# Substitutions in a minibinder for a cystatin-B-like protein

A lone tryptophan sits on a helix of the target, a cystatin-B-like protein from Perca, at a site that also takes in strands and loops. An 84-residue minibinder was varied against this site.

Target sequence: MEVLLGGFGPTEDATKDTQWLCDLVKSDVEKKTGKDYQEYKAVKYRNEIVLHFVTGTSILIKVHVGGEDYIHLEIYRALLPHIGMVPHTNVKDNQTIDSPLQPFQKLIPEPVSP

Starting binder: SPEIREILLRVLIALARLANPDQRREAIRVRRRLRSGKMSLEEAIDEAMRILKEAIKDITDQEKRSRLINLPTILIFLRGEAKQ

A model of the two together, with the target as the first chain:
Amino acid sequence: MEVLLGGFGPTEDATKDTQWLCDLVKSDVEKKTGKDYQEYKAVKYRNEIVLHFVTGTSILIKVHVGGEDYIHLEIYRALLPHIGMVPHTNVKDNQTIDSPLQPFQKLIPEPVSP
Amino acid sequence: SPEIREILLRVLIALARLANPDQRREAIRVRRRLRSGKMSLEEAIDEAMRILKEAIKDITDQEKRSRLINLPTILIFLRGEAKQ
Repeated sequence: MEVLLGGFGPTEDATKDTQWLCDLVKSDVEKKTGKDYQEYKAVKYRNEIVLHFVTGTSILIKVHVGGEDYIHLEIYRALLPHIGMVPHTNVKDNQTIDSPLQPFQKLIPEPVSP
Repeated sequence: SPEIREILLRVLIALARLANPDQRREAIRVRRRLRSGKMSLEEAIDEAMRILKEAIKDITDQEKRSRLINLPTILIFLRGEAKQ
């Protein structure tokens, strides 16, 4: 039996609350992608499974942005003791309906070379 | 799930501090009823979400609004855990 230590829960259908959250961060998303979305509808989401509620957690959301175009959002927020801190939103542009909703890989900044 | 309840109680405190006086009163009432067992976790999450949506409509201070935006992600998380 494989034990899942952390990770994200199942992909679920977006709710009105999921859409509400996406709307709250929409301007930040548009700044990061450089786009002005006329269509912007949450369709799926996944919550991060947290074994202990002392760090931050994320939500992953698939958003339809027109035609066959989708984006994925990763919204991270701190939990105890820093509840109420400003959340951070990451965006993956150029997704499709079938793109799997997966945690974003962290990028280690490359050193600047002369 | 006492951890989920504790997180929700702290969310309600944060909401009470950032909301207008009427919304603060509602948040404090929800917190009291949750602590006393007179309101279930699911009911308290739903009420917290409702109060939060109203509070965000009224906020013009950008920093205060940004701090409130953290709460919907936490409440969506707590709702998923409470369905368990």

All structures and outcomes here were computed, and none was checked by experiment. In each round, a script made substitutions in the parent, meaning the best design so far.

## Round 1: R5K/K53R

Consider R5K/K53R, which improved predicted binding and was carried forward. The starting binder could not be placed reliably on the target. Now Arg53, on binder helix 3, formed a salt bridge with target Asp17 and lay against Trp20, while Lys5 on helix 1 made no lasting contact. Arginine suits an acid beside an aromatic ring, though neither substitution was tested alone.

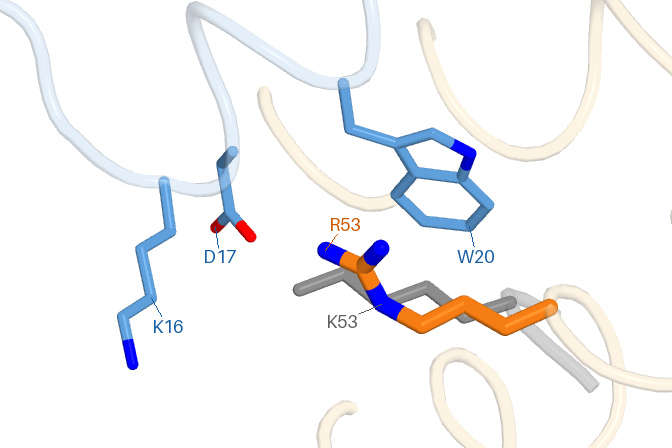
K53R near target Asp17 and Trp20, with the old side chain gray, the new one orange and target residues blue. The close-ups each come from a single predicted structure, whose polar contacts are dashed; some don't hold up in repeat predictions, and the text doesn't count them.

## Round 2: P72V/I74V

With P72V/I74V in place, modelled binding was stronger than the parent's, and both were kept. On binder helix 4, Val72 met target Trp20 and Leu24 as proline had. Val74 retained target Leu79 and Ile83 and added Arg77, while binder Arg67 gained a hydrogen bond to the target's Gly84 backbone. Removing proline may have made the helix more regular.

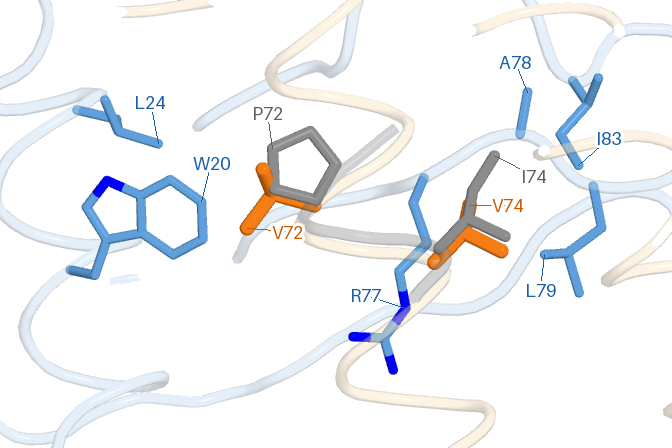
P72V/I74V with target Trp20, Leu24, Arg77, Leu79 and Ile83.

## Round 3: R53K/I76D

With R53K/I76D included, the binder was predicted to underperform the parent badly, and the pair was dropped. No reliable placement remained. Binder Ile76 had rested on target Asp17 and Leu21, where aspartate would plausibly face both a like charge and a nonpolar surface. Replacing binder Arg53, the partner of target Asp17, may also have contributed.

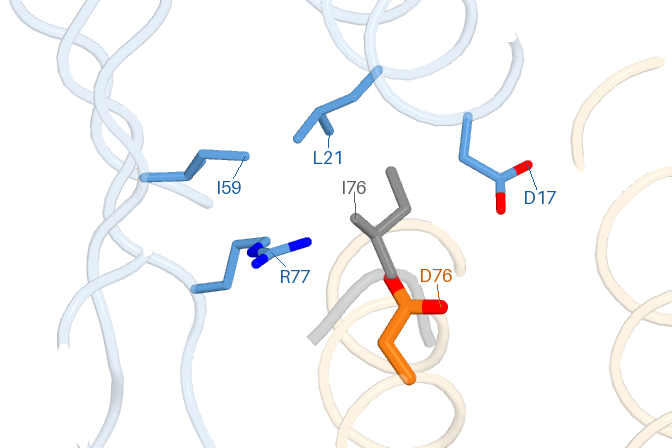
I76D near target Asp17, Leu21 and Ile59.

## Round 4: E81M

E81M improved predicted binding and entered the parent. Neither glutamate nor methionine at this helix 4 position touched the target consistently in this comparison, so the contacts did not explain the gain.

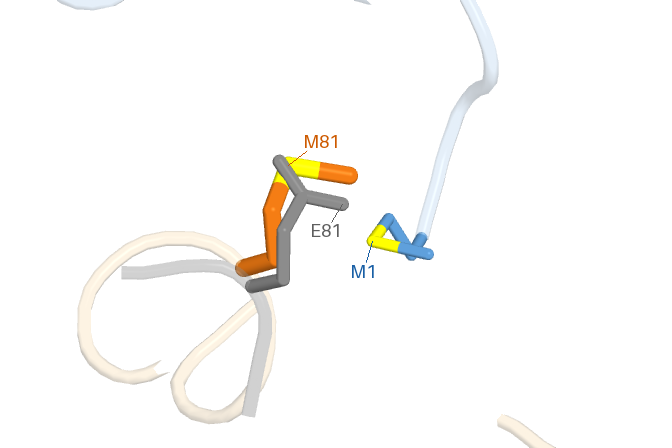
E81M with target Met1.

## Round 5: S66A/T73S

With S66A/T73S in place, computed binding was stronger, giving a new parent. Binder Ala66 lay against target Val86 as serine had. Ser73 kept threonine's packing with target Leu21 and Arg77 and its backbone hydrogen bond, and added a side-chain bond to Arg77. Binder Phe77 also reached target Phe53. The smaller serine perhaps oriented its hydroxyl more freely, although its effect was not isolated.

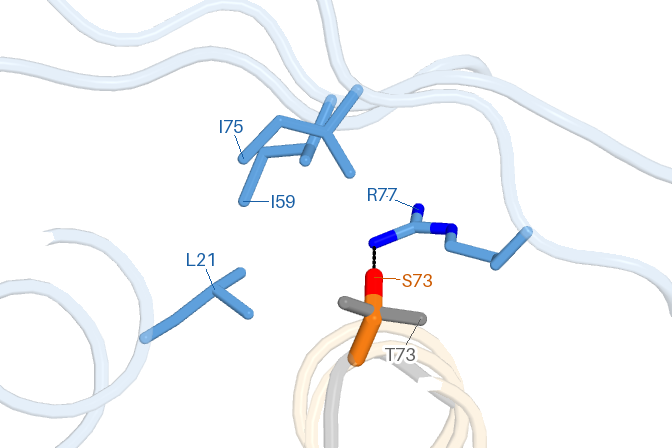
T73S among target Leu21, Ile59, Ile75 and Arg77.

## Round 6: R67Q/I69W/M81F

Carrying R67Q/I69W/M81F, the binder was expected to fall far behind the parent and was discarded. Binder Arg67 had touched target Gly84, Ile69 had met Leu24 and Pro87, and Met81 by now reached Ile49. The variant had no dependable binding position. Tryptophan may have been too bulky at 69, but any of these changes could have been responsible.

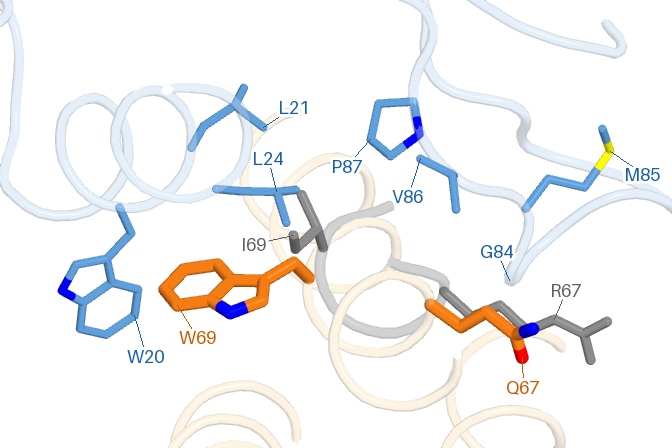
R67Q/I69W near target Leu24, Gly84 and Pro87.

## Round 7: V72S/I76H

Consider V72S/I76H, which sharply worsened predicted binding and was rejected. Binder Ser72 still touched target Trp20. His76 kept target Asp17 but exchanged Leu21 for Thr18, Tyr45 and Ile59, hydrogen-bonding to Thr18. These new contacts apparently did not repay the cost of putting polar groups where nonpolar ones had faced the target helix.

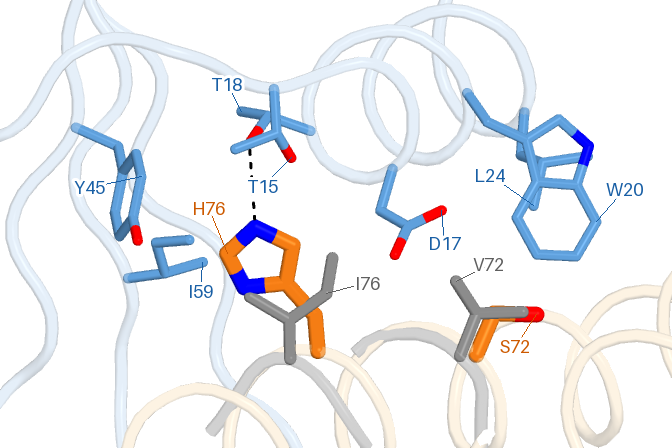
V72S/I76H with target Asp17, Thr18, Trp20, Tyr45 and Ile59.

## Round 8: L78I/G80T

With L78I/G80T in place, predicted binding was about the same, so the parent stayed. Binder position 78 had no stable contact either way. Thr80 packed against target Asn47 and hydrogen-bonded to it, where glycine had only grazed it. A new hydrogen bond can bring little, since both partners give up bonds to water.

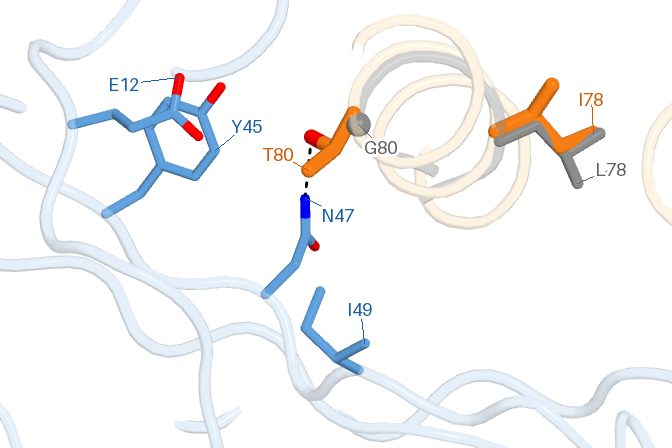
L78I/G80T near target Tyr45, Asn47 and Ile49.

## Round 9: S73D/F77H

Once S73D/F77H was included, the binder was predicted to trail far behind the parent and was set aside. Binder Asp73 formed a salt bridge with target Arg77. However, binder Phe77 had spanned target Val50, Phe53, Thr57, Arg77 and Leu79, whereas His77 met only Arg77, with a hydrogen bond. Lost nonpolar packing, or the burial of a charge, may have outweighed the polar gains.

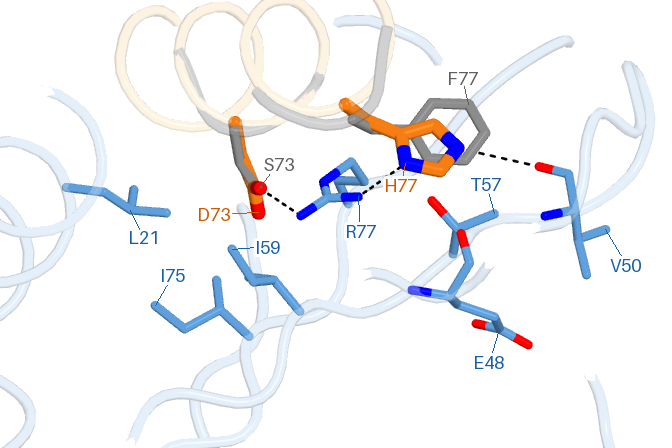
S73D/F77H with target Leu21, Val50, Thr57 and Arg77.

## Round 10: N70D/G80P

N70D/G80P left predicted binding about level and was not kept. Binder Asn70 had hydrogen-bonded to the target backbone at Ala78 and Ile83; Asp70 bonded at Gly84 instead. Pro80 lost glycine's faint touch on target Asn47. Binder helix 1 gained loop contacts as helix 3 lost some packing, changes that may have cancelled.

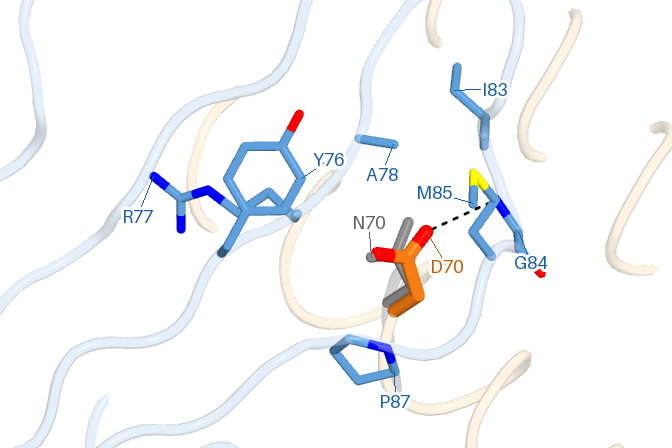
N70D beside target Ala78, Ile83, Gly84 and Met85.

## Round 11: V11A/M49L/I76V

With V11A/M49L/I76V in place, modelled binding roughly matched the parent, which was retained. Binder Ala11 loosened its contact with target Ile83, Leu49 kept Trp20 but lost Asp17, and Val76 kept Asp17 but lost Leu21. Even binder Arg53's salt bridge disappeared, suggesting that it was dispensable alongside these modest nonpolar exchanges.

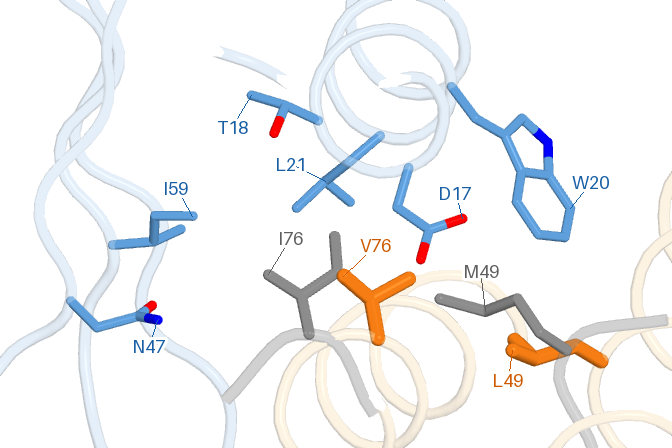
M49L/I76V near target Asp17, Trp20 and Leu21.

## Round 12: I56V/F77L/M81K

With I56V/F77L/M81K included, the binder was predicted to track the parent closely and did not replace it. Binder Val56 kept target Trp20 but lost Leu24, and Lys81 left Ile49 to brush Val50. Leu77 covered less of the target than phenylalanine, yet held Arg77 and Leu79 and added Asn47, which may have sufficed.

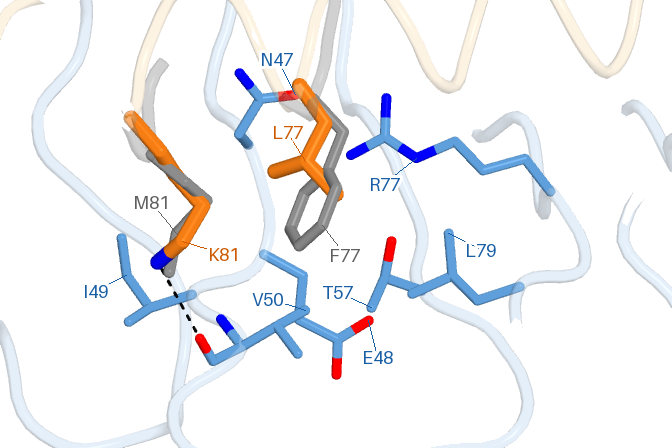
F77L/M81K with target Asn47, Ile49, Val50, Arg77 and Leu79.

## Round 13: R65M

Consider R65M, which worsened predicted binding and was dropped. Arg65, on binder helix 4, had only skimmed target Leu24, and methionine made no persistent contact. So small a difference did not explain the loss.

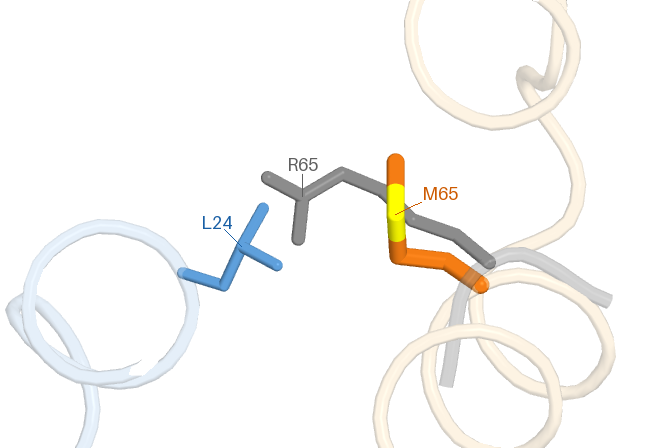
R65M near target Leu24.

## Round 14: V74P/Q84D

With V74P/Q84D in place, computed binding was much weaker, and the parent stood. Binder Pro74 kept target Arg77 and Leu79 but lost Ile83, while terminal Asp84 lost glutamine's contact with Met1. Binder Ala66 and Ile69 also left target Val86 and Pro87. Proline lacks the backbone hydrogen that helices use and may have distorted helix 4, though it was not tested separately.

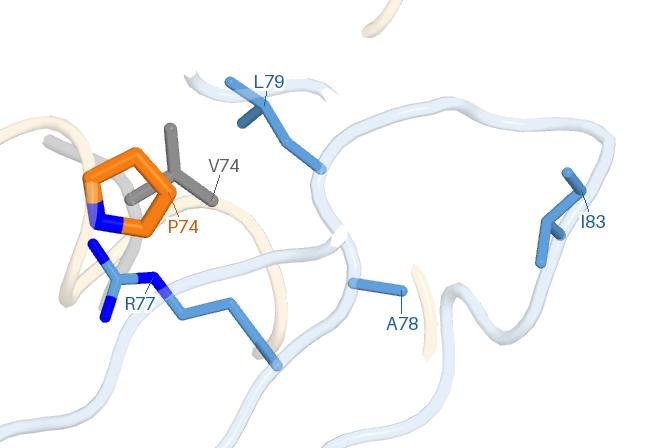
V74P with target Arg77, Leu79 and Ile83.

## Round 15: I69D/F77L

Bearing I69D/F77L, the binder was expected to underperform the parent greatly and was rejected. Binder Asp69 stayed against target Leu24 but lost Pro87. Leu77 made the same contacts as in round 12, where it was tolerated. That pointed to Asp69, a charge against a nonpolar surface, as the likelier cause.

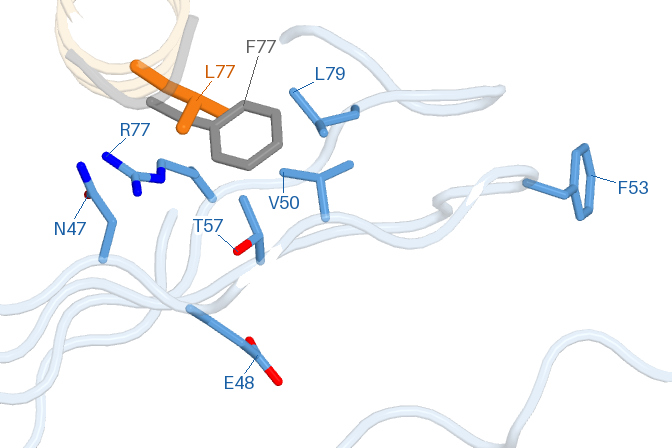
F77L among target Asn47, Phe53, Arg77 and Leu79.

## Round 16: I4T/R10N

I4T/R10N left predicted binding essentially alone and was not adopted. On binder helix 1, Thr4 lost isoleucine's contact with target Phe53, while Asn10 touched Leu80 as arginine had. Binder Glu3 and Phe77 also parted from target Phe53, suggesting that covering this ring mattered little.

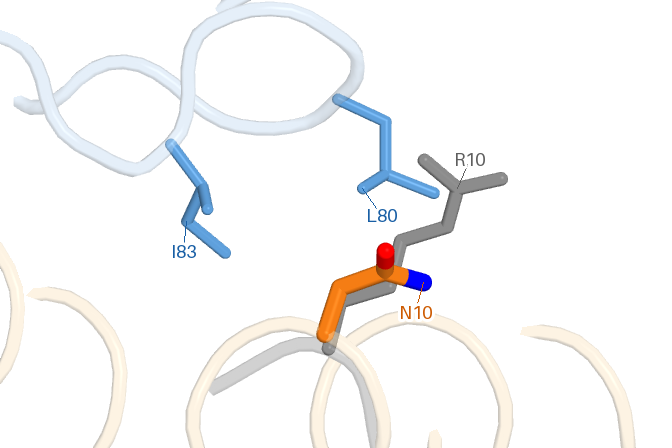
R10N near target Leu80 and Ile83.

## Round 17: I7T/S73R

With I7T/S73R in place, modelled binding was weaker, and neither was kept. Binder Thr7 lost target Leu80 and scarcely reached Phe53. Arg73 found the target's Thr57 backbone, Ile59, Ile75 and Tyr76, but gave up serine's bonds to Arg77. Binder Val74 and Phe77 also lost that target arginine, perhaps displaced by a bulky neighbour of like charge.

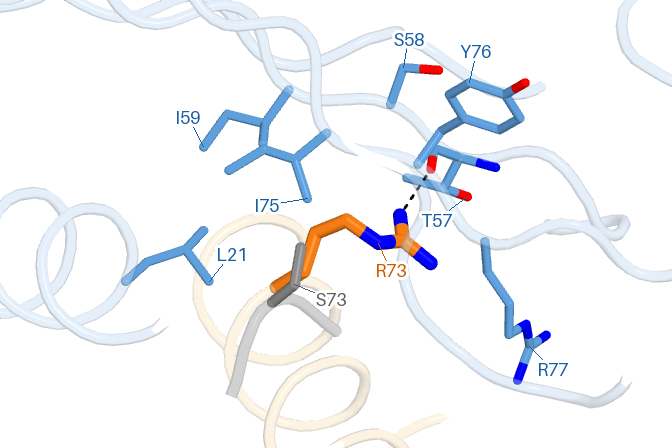
S73R with target Thr57, Ile59, Ile75, Tyr76 and Arg77.

## Round 18: I76T/F77I/G80E

With I76T/F77I/G80E included, predicted binding fell far below the parent's, and the set was discarded. Binder Thr76 lost target Leu21, Ile77 retained only Arg77, and helix 3 shed contacts with Asp17 and Trp20. Binder Glu80 hydrogen-bonded to target Tyr45, apparently too little to offset the lost packing.

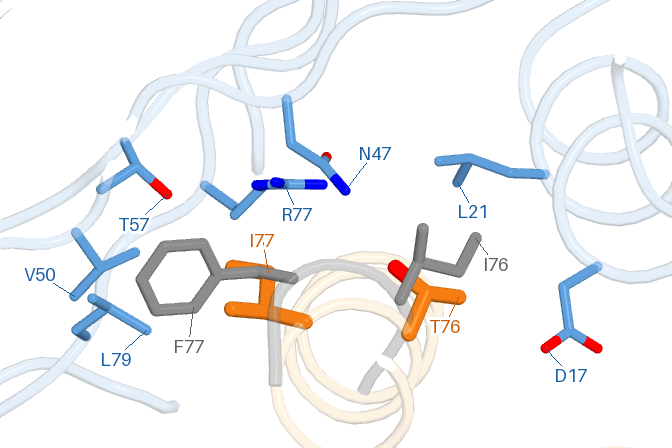
I76T/F77I near target Asp17, Leu21, Arg77 and Leu79.

## Round 19: L9Q/F77Y/G80T

Consider L9Q/F77Y/G80T, which improved predicted binding and was kept. Binder Tyr77 gave up target Phe53 and Thr57, held Arg77 and Leu79, added Asn47 and hydrogen-bonded to the Val50 backbone. Thr80 again bonded to target Asn47, while binder position 9 remained without stable contacts. Because G80T had brought no gain alongside L78I, tyrosine's hydroxyl was a plausible contributor, but it was never isolated.

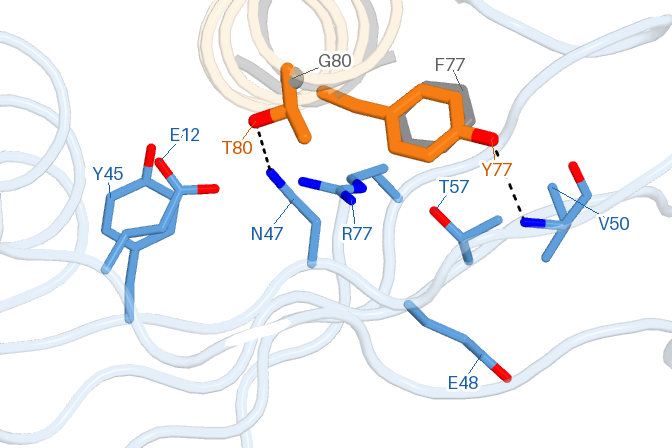
F77Y/G80T with target Asn47, Val50 and Arg77.

## What this target wants from a binder

Round 19 gave the best design, with predicted binding far better than the start. It carried R5K/L9Q/K53R/S66A/P72V/T73S/I74V/F77Y/G80T/E81M.

Final binder: SPEIKEILQRVLIALARLANPDQRREAIRVRRRLRSGKMSLEEAIDEAMRILREAIKDITDQEKRARLINLVSVLIYLRTMAKQ

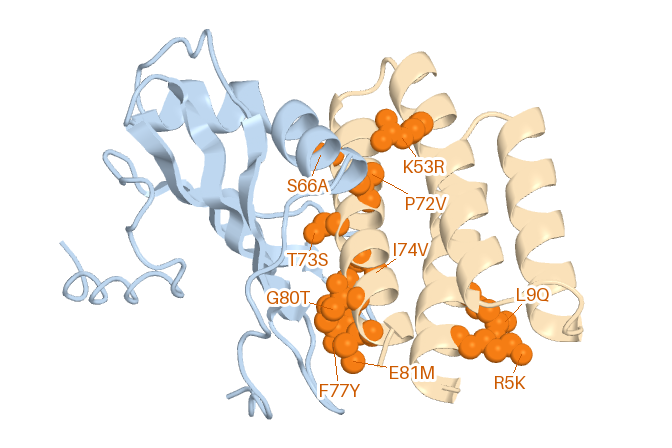
The final complex, with the target pale blue, the binder pale orange and side chains that differ from the start as orange spheres.

The predictions favored an interface carried by binder helix 4. Its Ile69, Val72 and Ile76 offered medium-sized nonpolar side chains to the target helix around Trp20, Leu21 and Leu24, while Val74 met target Leu79 and Ile83. Beside target Arg77, they favored a small hydrogen-bonding residue at binder position 73, and a side chain at 77 that also reached target Leu79: tyrosine in the best design, with phenylalanine or leucine serviceable.

Binder Met49, Arg53 and Ile56 supported this arrangement from helix 3 by surrounding target Trp20, and helix 1's contacts seemed fairly forgiving. The predictions also favored binder Arg65 and Met81, for reasons the contacts left unclear.

They disfavored designs with polar or charged residues at binder positions 69, 72 or 76, tryptophan at 69, a charge at 73, or proline at 74, although each came with other substitutions. Across these rounds, extra hydrogen bonds or salt bridges did not rescue predicted binding when the central nonpolar packing was disrupted.